A protein surface that mixes exposed hydrophobic side chains with charged ones poses a double problem: a binder must cover the greasy groups without stranding the polar groups it buries alongside them. Bacterial large ribosomal subunit protein uL18 offers such a site, formed from β-strands and neighbouring loops, and the binder here is a nanobody. Every structure and outcome below reflects a model's prediction of the interface rather than an experiment.

Target sequence: MAYKKRSNSSTAQRQLRHKRRRNSGTAERPRLTVFFSNKHVFAQVIDDLKGATLCACGTLSKDLKELAQGKAQSEAAAIVGKAIGERAKAAGVEKVYFDRSGYKYGKRLKALADAARKSGLDF

Starting nanobody: EVQLVESGGGLVQAGGSLRLSCVASGIILSASVLAWYRQPPGNERDWVATIFEDSTDYADSVKGRFTVSRDNAKNTLYLQMNSLEPEDTATYYCWDFQNQIWGQGTLVTVSS

Co-folded model of the target and the binder:
């Protein structure tokens, strides 16, 4: 790892935006949030008013683990995006607030979002 | 109110073991994606381990030496750290994906 954060004001602004969105999900429009580690991708659909996760999945989920094995992170993100969209629809969720969780909108986040939209989520 | 409180850190000799705990309140850990991170002095926070349902994964630098586990009855996440090296010196944090909150951290110092 060559370096820590690049710009303090840019990082703080991103963190502030992330905090404000963290508590915006409702039953009518839950929050779709994402998490990336070096090896894994996760997504959750959250009703922040109730403090409840309506659905969740990731590359460690039993049904996705083998499908995501050996894939580039953007491909794994698409797999997770498809799955979270399908699980959200099964839970009766059609509209979400997409929370990028402070990540840049790059290939992996786009892949997840596009797959979730293709599965029927509106955001 | 959701809180995560880490404990179990301390000073240990190289080759030794420690078990860290993260006690949660206001949240059900069994339905959450949970992780351990660590921040070495003067450095950024690095991923250590993740647990989701029955599945776990680890950073390469700790694989085979560290074990993450969960005790749902105690609403507690654990990190068992064996064969500790001076490079493991850091403040260790637990993190909950659902609520996107950190604990306060617990300091581990590994002396040679």
């Amino acid at each position: 790892m060559a370096y820590k954060k690049r710009s303090n004001s840019s990082t703080a602004q991103r963190q502030l935006r992330h905090k404000r969105r963290r508590n915006s999900g409702t039953a009518e429009r839950p929050r779709l949030t994402v998490f990336f580690s070096n090896k894994h991708v996760f997504a959750q659909v959250i009703d922040d008013l109730k403090g409840a996760t309506l659905c969740a999945c990731g590359t460690l989920s039993k049904d996705l683990k083998e499908l995501a094995q050996g894939k580039a992170q953007s491909e794994a993100a698409a797999i997770v995006g498809k799955a979270i969209g399908e699980r959200a629809k099964a839970a009766g969720v059609e509209k979400v607030y997409f929370d990028r969780s402070g990540y840049k909108y790059g290939k992996r986040l786009k892949a997840l979002a596009d797959a979730a939209r293709k599965s029927g989520l509106d955001f | 109110e959701v809180q995560l409180v880490e404990s179990g850190g301390g000073l240990v000799q190289a080759g030794g073991s420690l078990r860290l705990s993260c006690v949660a309140s206001g949240i059900i850990l069994s339905a959450s994606v949970l992780a351990w991170y660590r921040q070495p002095p003067g450095n950024e926070r690095d991923w250590v381990a993740t647990i989701f349902e029955d599945s776990t994964d680890y950073a390469d630098s700790v694989k085979g030496r560290f074990t993450v586990s969960r005790d749902n009855a105690k609403n507690t996440l654990y990190l068992q750290m064996n064969s500790l090296e001076p490079e493991d010196t850091a403040t260790y944090y637990c993190w909950d994906f659902q609520n996107q909150i950190w604990g306060q951290g617990t300091l581990v110092t590994v002396s040679s």

Residues are numbered sequentially along each chain, not by an antibody scheme. Each candidate carries mutations in the nanobody and is compared with the parent sequence, the best design up to that point.

## Candidate 1: positions 50, 54 and 101

The mutations are p.Thr50Asn and p.Asp54Lys in CDR2, and p.Ile101Val in CDR3. Thr50 rests against target Phe42 and Leu60, Asp54 forms a salt bridge with target Lys62, and Ile101 grazes target Arg22.

Predicted binding is reduced, and the parent sequence stays. No reliable binding mode emerges. Replacing an attractive charge pair with two lysines is a plausible cause, although the mutations are not separated.

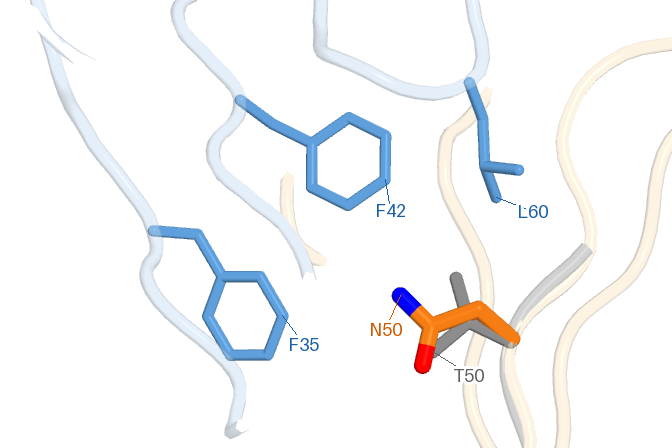
The p.Thr50Asn mutation, overlaid on the parent pose near target Phe35, Phe42 and Leu60, with the old side chain gray, the new one orange and target residues blue. Only one of the repeated predictions is pictured each time, with dashes for its possible hydrogen bonds; the description keeps to bonds found in a majority of the models.

## Candidate 2: positions 30, 31 and 56

Here p.Ser30Lys and p.Ala31Gly in CDR1 accompany p.Thr56Ala in CDR2. Ser30 has no persistent contact, while Ala31 brushes target Gln44 and Thr56 brushes target Leu60.

The modelled interface improves greatly, making this the parent sequence. The new residues touch the target only lightly, but the nanobody shifts. Its Ile28 gains a backbone-to-backbone hydrogen bond with target Gly51 and its Glu53 pairs with target Arg87, while the Asp54 salt bridge and some packing are lost. Smaller side chains at 31 and 56 may permit this reseating, but no single mutation can be credited.

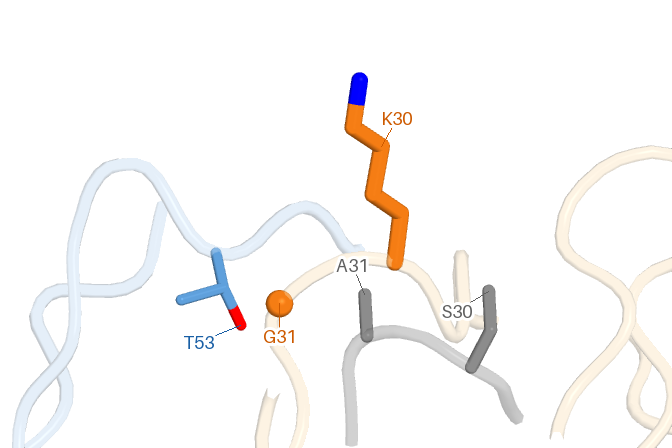
The p.Ala31Gly and p.Ser30Lys mutations beside target Thr53.

## Candidate 3: positions 33, 52 and 54

This candidate combines p.Val33Pro, p.Phe52Asn and p.Asp54Glu. Val33, in CDR1, contacts target Phe42 and Gln44. Phe52, in CDR2, lies against target Phe42, Ala56, Cys57 and Ser61, and Asp54 now lacks a steady partner.

Predicted affinity falls sharply, with no dependable pose, and the mutations are discarded. Altering both hydrophobic residues that cover target Phe42 may leave too little to hold that patch.

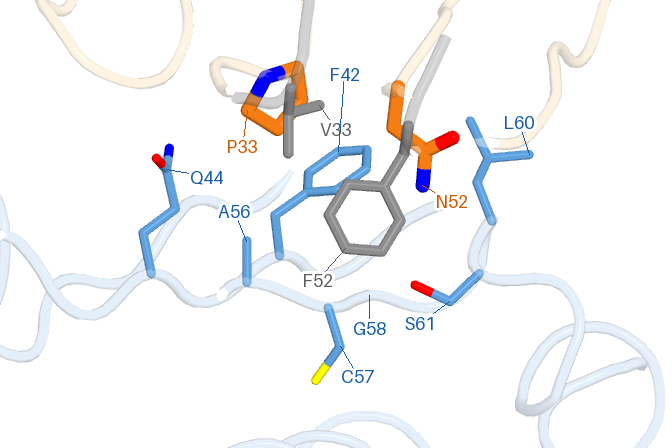
The p.Phe52Asn and p.Val33Pro mutations near target Phe42, Gln44, Cys57 and Leu60.

## Candidate 4: positions 33, 52 and 100

The mutations are p.Val33Phe, p.Phe52Asn and p.Gln100Arg. Val33 and Phe52 share target Phe42 as before, and Gln100, in CDR3, just reaches target Arg22 and Ser101.

The candidate outperforms its parent in silico by a wide margin and replaces it. Phe33 spreads across target Phe42, Gln44, Ala56, Cys57 and Leu60, and its backbone hydrogen-bonds to Gln44. Asn52 lies against target Leu60 and hydrogen-bonds to Ser61. Arg100 forms a salt bridge with target Asp99 and hydrogen bonds with target Thr33 and Ser101, despite the nearby positive charge of Arg31.

In effect, the aromatic ring covering the patch moves from CDR2 to CDR1. That may explain why Asn52 is accommodated here but not in candidate 3, though the gain belongs to the trio.

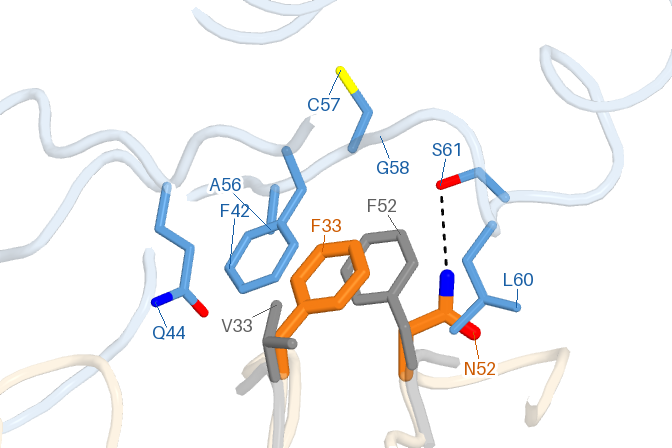
The p.Val33Phe and p.Phe52Asn mutations among target Phe42, Gln44, Ala56, Cys57, Leu60 and Ser61.

## Candidate 5: positions 33, 54 and 97

Next come p.Phe33Thr, p.Asp54Gly and p.Phe97Tyr. Phe33 covers the central patch, Asp54 now touches target Lys62 and hydrogen-bonds to its backbone, and Phe97, in CDR3, meets target Phe35 and Phe42.

The modelled interface deteriorates severely, leaving no credible pose, so the parent sequence stands. Threonine offers less nonpolar surface, glycine has no side chain, and tyrosine brings a hydroxyl into an aromatic cluster. Any of these could contribute.

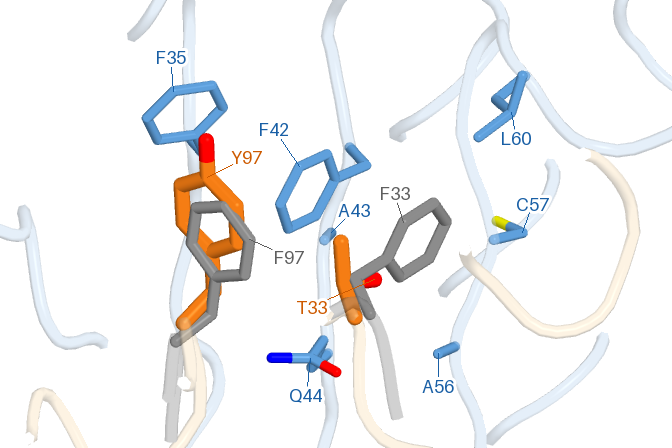
The p.Phe33Thr and p.Phe97Tyr mutations, overlaid on the parent pose near target Phe35, Phe42 and Gln44.

## Candidate 6: positions 33, 51 and 55

This set comprises p.Phe33Leu, p.Ile51Arg and p.Ser55Arg. Phe33 spans the patch from target Phe42 to Leu60. Ile51 grazes that leucine, while Ser55 sits against it and hydrogen-bonds to its backbone.

Predicted binding is much reduced, and the set is dropped. The complex cannot be modelled with confidence. Two long, charged arginines probably suit the surroundings of target Leu60 poorly, so the effect of leucine at 33 remains unresolved.

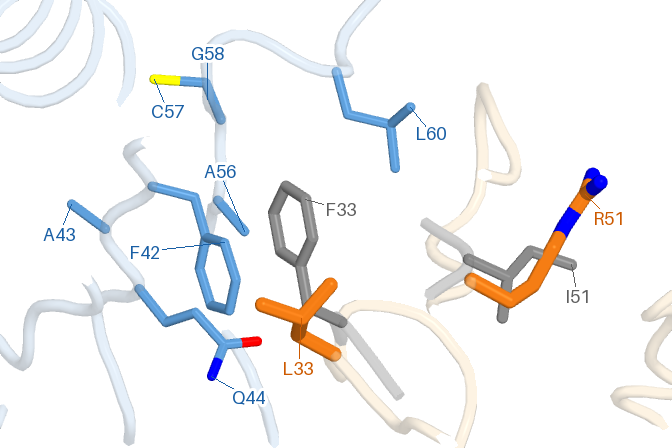
The p.Phe33Leu and p.Ile51Arg mutations, overlaid on the parent pose near target Phe42, Cys57 and Leu60.

## Candidate 7: position 33

The single mutation p.Phe33Pro replaces the residue that covers the central patch and makes a backbone hydrogen bond to target Gln44.

It is predicted to impair binding severely and is not kept. No trustworthy pose remains. Proline removes the aromatic ring, lacks an amide hydrogen and restricts the main chain, so both packing and backbone bonding probably suffer.

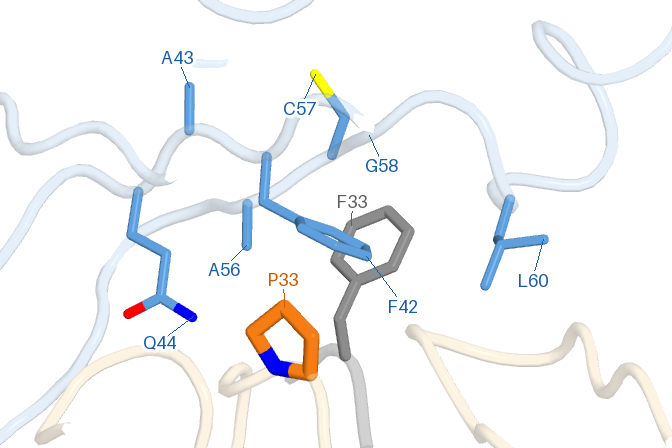
The p.Phe33Pro mutation facing target Phe42, Gln44, Ala56, Cys57 and Leu60.

## Candidate 8: position 32

The mutation p.Ser32Ala removes a hydroxyl from a CDR1 residue in glancing contact with target Gln44 and Thr53.

Predicted affinity rises, and this becomes the parent sequence. Ala32 makes the same light contacts, but the nanobody's Gln98 gains a hydrogen bond and packing with target Gln44. The benefit seems indirect: losing the hydroxyl may let the two glutamines settle together.

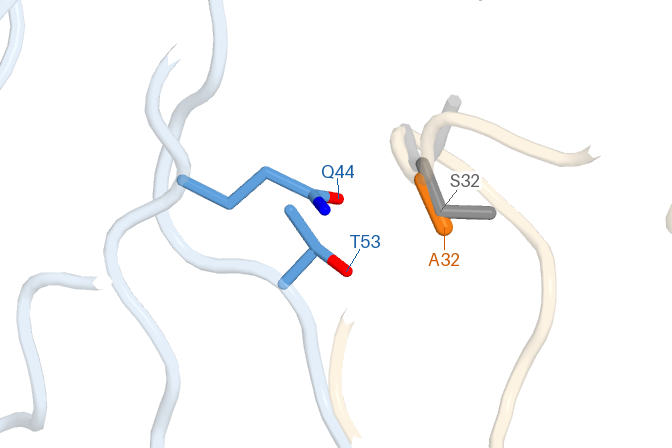
The p.Ser32Ala mutation beside target Gln44 and Thr53.

## Candidate 9: position 33

With p.Phe33His, an imidazole replaces the phenyl ring that lies on target Phe42, Gln44, Ala56, Cys57 and Leu60.

The candidate underperforms badly in silico, yields no convincing pose and is set aside. Histidine is aromatic, but smaller and more polar. Burying its nitrogens against a largely nonpolar patch is probably costly, which suggests that a flat ring alone is insufficient.

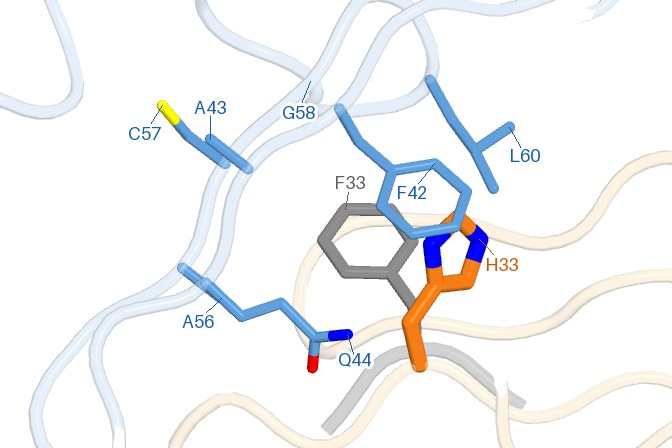
The p.Phe33His mutation, overlaid on the parent pose near target Phe42, Gln44, Cys57 and Leu60.

## Candidate 10: positions 27, 50 and 52

The mutations are p.Ile27Val, p.Thr50Ser and p.Asn52Leu. Ile27 skims target Gly51, and Thr50 skims target Leu60. Asn52 contacts Leu60 and hydrogen-bonds to target Ser61.

Predicted binding is greatly reduced, so the parent sequence is retained. In a shifted pose, Val27 rests on target Gly51, Ser50 has no steady contact, and Leu52 moves onto target Phe42 and Cys57. The nanobody's Phe33 gains target Phe35 but loses Ala56, Cys57 and Leu60. Leucine may be competing with it for the patch.

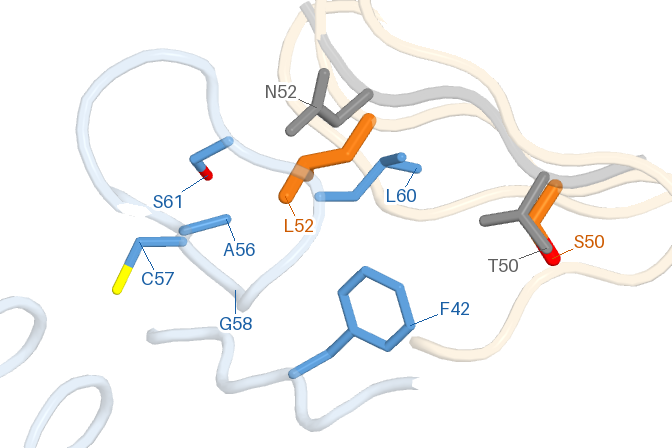
The p.Asn52Leu and p.Thr50Ser mutations near target Phe42, Cys57, Leu60 and Ser61.

## Candidate 11: position 56

The mutation p.Ala56Ile enlarges a CDR2 residue that only brushes target Leu60.

The modelled interface deteriorates markedly, with no reliable pose, and alanine stays. So slight a contact does not explain the result. Since the starting design accommodates threonine here, isoleucine's extra bulk may crowd the loop in its present arrangement.

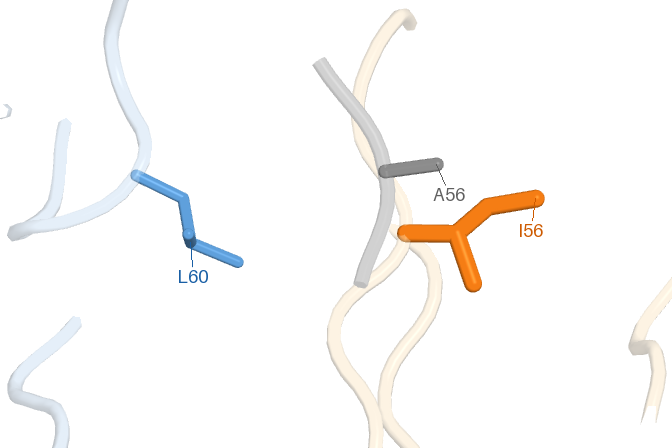
The p.Ala56Ile mutation beside target Leu60.

## Candidate 12: position 52

On its own, p.Asn52Ile replaces the amide side chain that lies against target Leu60 and hydrogen-bonds to Ser61.

Predicted affinity falls steeply, and asparagine is retained. Ile52 contacts target Phe42 and Leu60 but cannot make the side-chain bond to Ser61. Despite some new contacts elsewhere, the nanobody's Phe33 loses target Leu60 and its bond to Gln44, and Asp54 loses its bond to target Lys62. Once Phe33 occupies the patch, a second hydrophobic residue appears to disturb it.

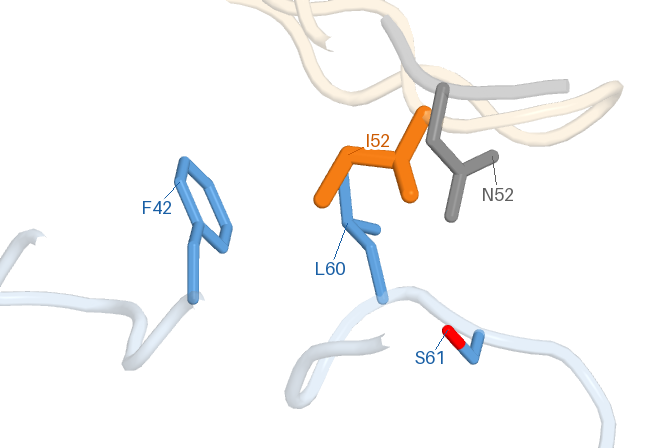
The p.Asn52Ile mutation near target Phe42, Leu60 and Ser61.

## Candidate 13: position 100

The mutation p.Arg100Gln restores the starting residue. In the current parent, Arg100 rests on target Ser101 and lies close to the positively charged Arg22.

The reversion is predicted to impair binding greatly, so arginine stays. Gln100 makes only faint contact with target Gln15, His18 and Ser101. Arginine's reach may matter, but the contacts explain little: the salt bridge to target Asp99 seen in candidate 4 is not a steady feature of this parent.

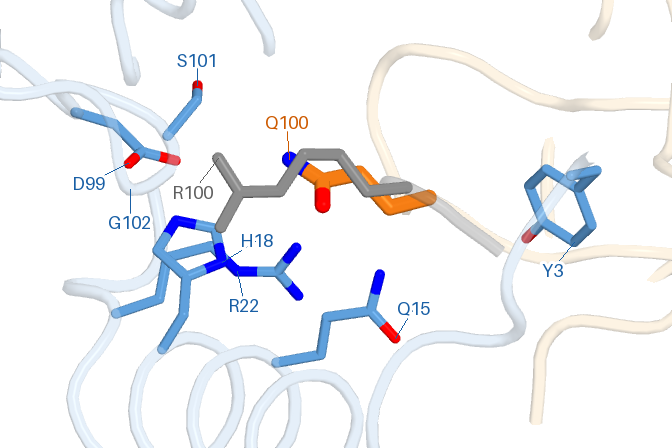
The p.Arg100Gln mutation near target Gln15, His18, Arg22, Asp99 and Ser101.

## Candidate 14: positions 28, 31 and 58

This candidate carries p.Ile28Ala, p.Gly31Ala and p.Tyr58Asp. Ile28 lies against target Gly51, with their backbones hydrogen-bonded. Gly31 grazes target Gln44, Thr53 and Ala56, and Tyr58 grazes target Lys39.

It underperforms heavily in silico and is not carried forward. No pose is well supported. Lost packing at 28 or an added methyl at 31 could unseat CDR1, though the change at 58 may also contribute.

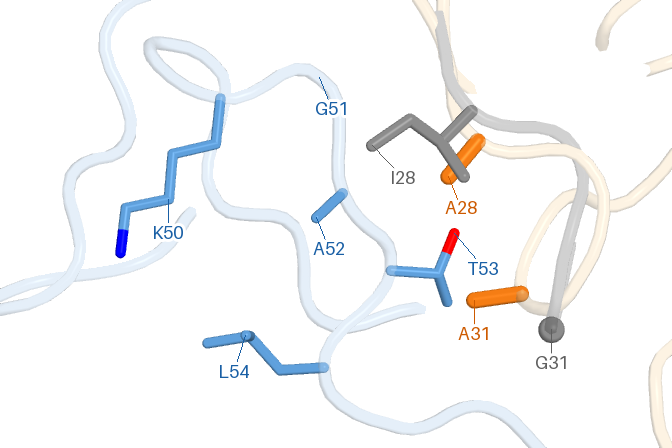
The p.Ile28Ala and p.Gly31Ala mutations, overlaid on the parent pose near target Gly51, Ala52 and Thr53.

## Candidate 15: position 31

The mutation p.Gly31Asp adds a charged side chain where CDR1 passes target Gln44, Thr53 and Ala56.

Predicted binding is drastically reduced, with no dependable pose, and glycine remains. There may be little room here, and none of those neighbours offers a compensating charge. The loop may also rely on glycine's backbone freedom.

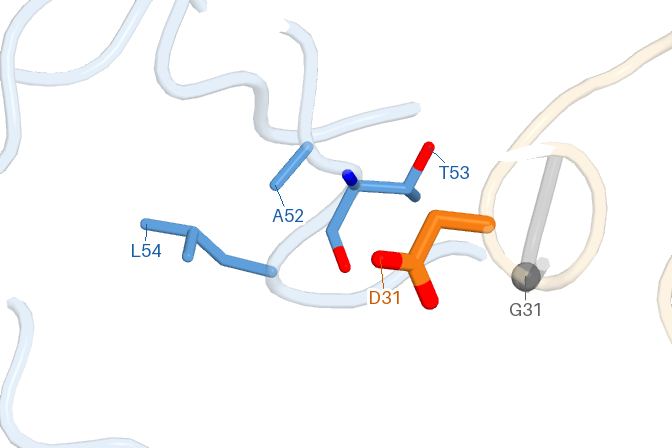
The p.Gly31Asp mutation, overlaid on the parent pose near target Ala52, Thr53 and Leu54.

## Candidate 16: positions 26, 54 and 101

The mutations are p.Gly26Tyr, p.Asp54Ser and p.Ile101Arg. Gly26 just meets target Gly51, Asp54 contacts target Lys62 and bonds to its backbone, and Ile101 has no lasting contact.

Predicted affinity drops sharply, and the parent sequence holds. The model finds no convincing arrangement. Losing the carboxylate beside target Lys62 is one possible cause, and a bulky ring at the start of CDR1 is another.

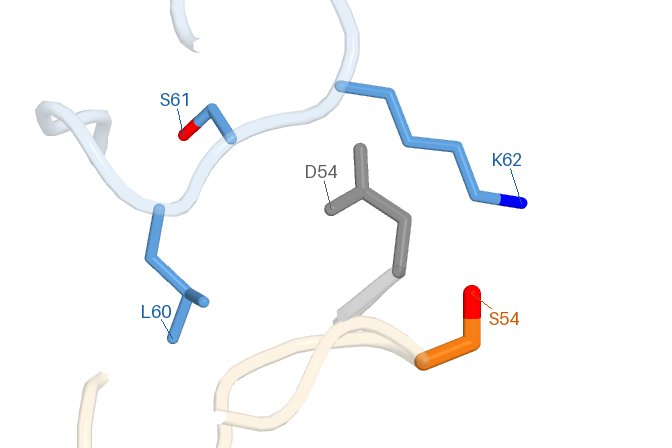
The p.Asp54Ser mutation, overlaid on the parent pose near target Leu60, Ser61 and Lys62.

## Candidate 17: position 55

With p.Ser55His, a ring replaces the small side chain that sits against target Leu60 and hydrogen-bonds to its backbone.

The modelled interface deteriorates greatly, and serine is kept. His55 merely brushes target Lys62. The nanobody's Arg100 gains a bond to the backbone of target Val34, but Asp54 loses its hold on Lys62 and Gln98 loses its bond to target Gln44. Histidine is probably too large for the close approach that serine allows.

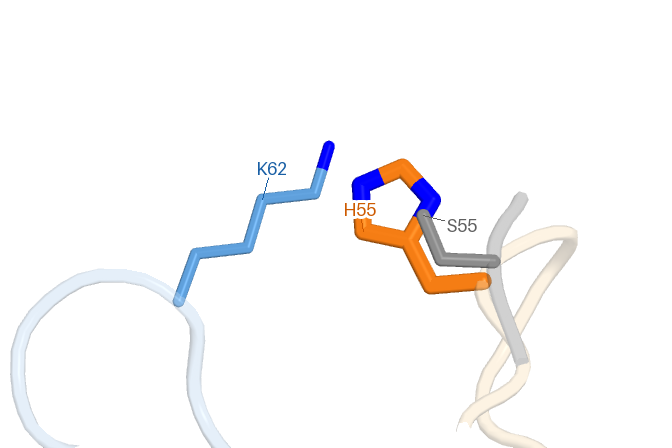
The p.Ser55His mutation near target Lys62, with the parent nanobody overlaid on the new pose.

## What the predictions favor

The best design is candidate 8, which carries p.Ser30Lys, p.Ala31Gly, p.Ser32Ala, p.Val33Phe, p.Phe52Asn, p.Thr56Ala and p.Gln100Arg. It far outperforms the starting nanobody in silico, and its interface is modelled with confidence.

Final nanobody: EVQLVESGGGLVQAGGSLRLSCVASGIILKGAFLAWYRQPPGNERDWVATINEDSADYADSVKGRFTVSRDNAKNTLYLQMNSLEPEDTATYYCWDFQNRIWGQGTLVTVSS

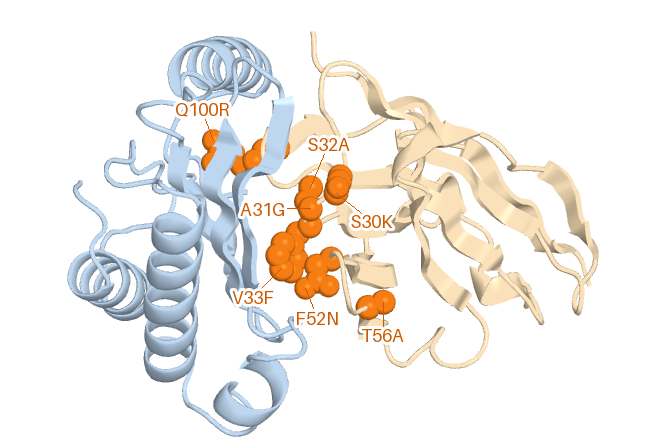
The whole final complex, with the target pale blue, the nanobody pale orange and side chains that differ from the start as orange spheres.

At the centre, the predictions favor a large nonpolar ring at nanobody position 33, covering target Phe42, Ala56, Cys57 and Leu60. The nanobody's Phe97 extends this cover to target Phe35.

Around that core they favor compact polar side chains in CDR2: Asn52 bonding to target Ser61, Ser55 to the backbone of target Leu60, and Asp54 to the backbone of target Lys62. Further out, the nanobody's Asp57 pairs with target Lys39, Ile28 with the backbone of target Gly51, and Gln98 with target Gln44 and Thr53. Asp54 and these outer residues are never mutated alone, so their individual importance is less certain. Arginine is preferred to glutamine at 100, and small residues suit positions 31, 32 and 56.

The changes to avoid are proline or histidine at 33, a competing hydrophobic residue at 52, aspartate at 31, and added bulk at 55 or 56. In these models, uL18 rewards a well-seated aromatic core bordered by small side chains and closely fitted hydrogen bonds.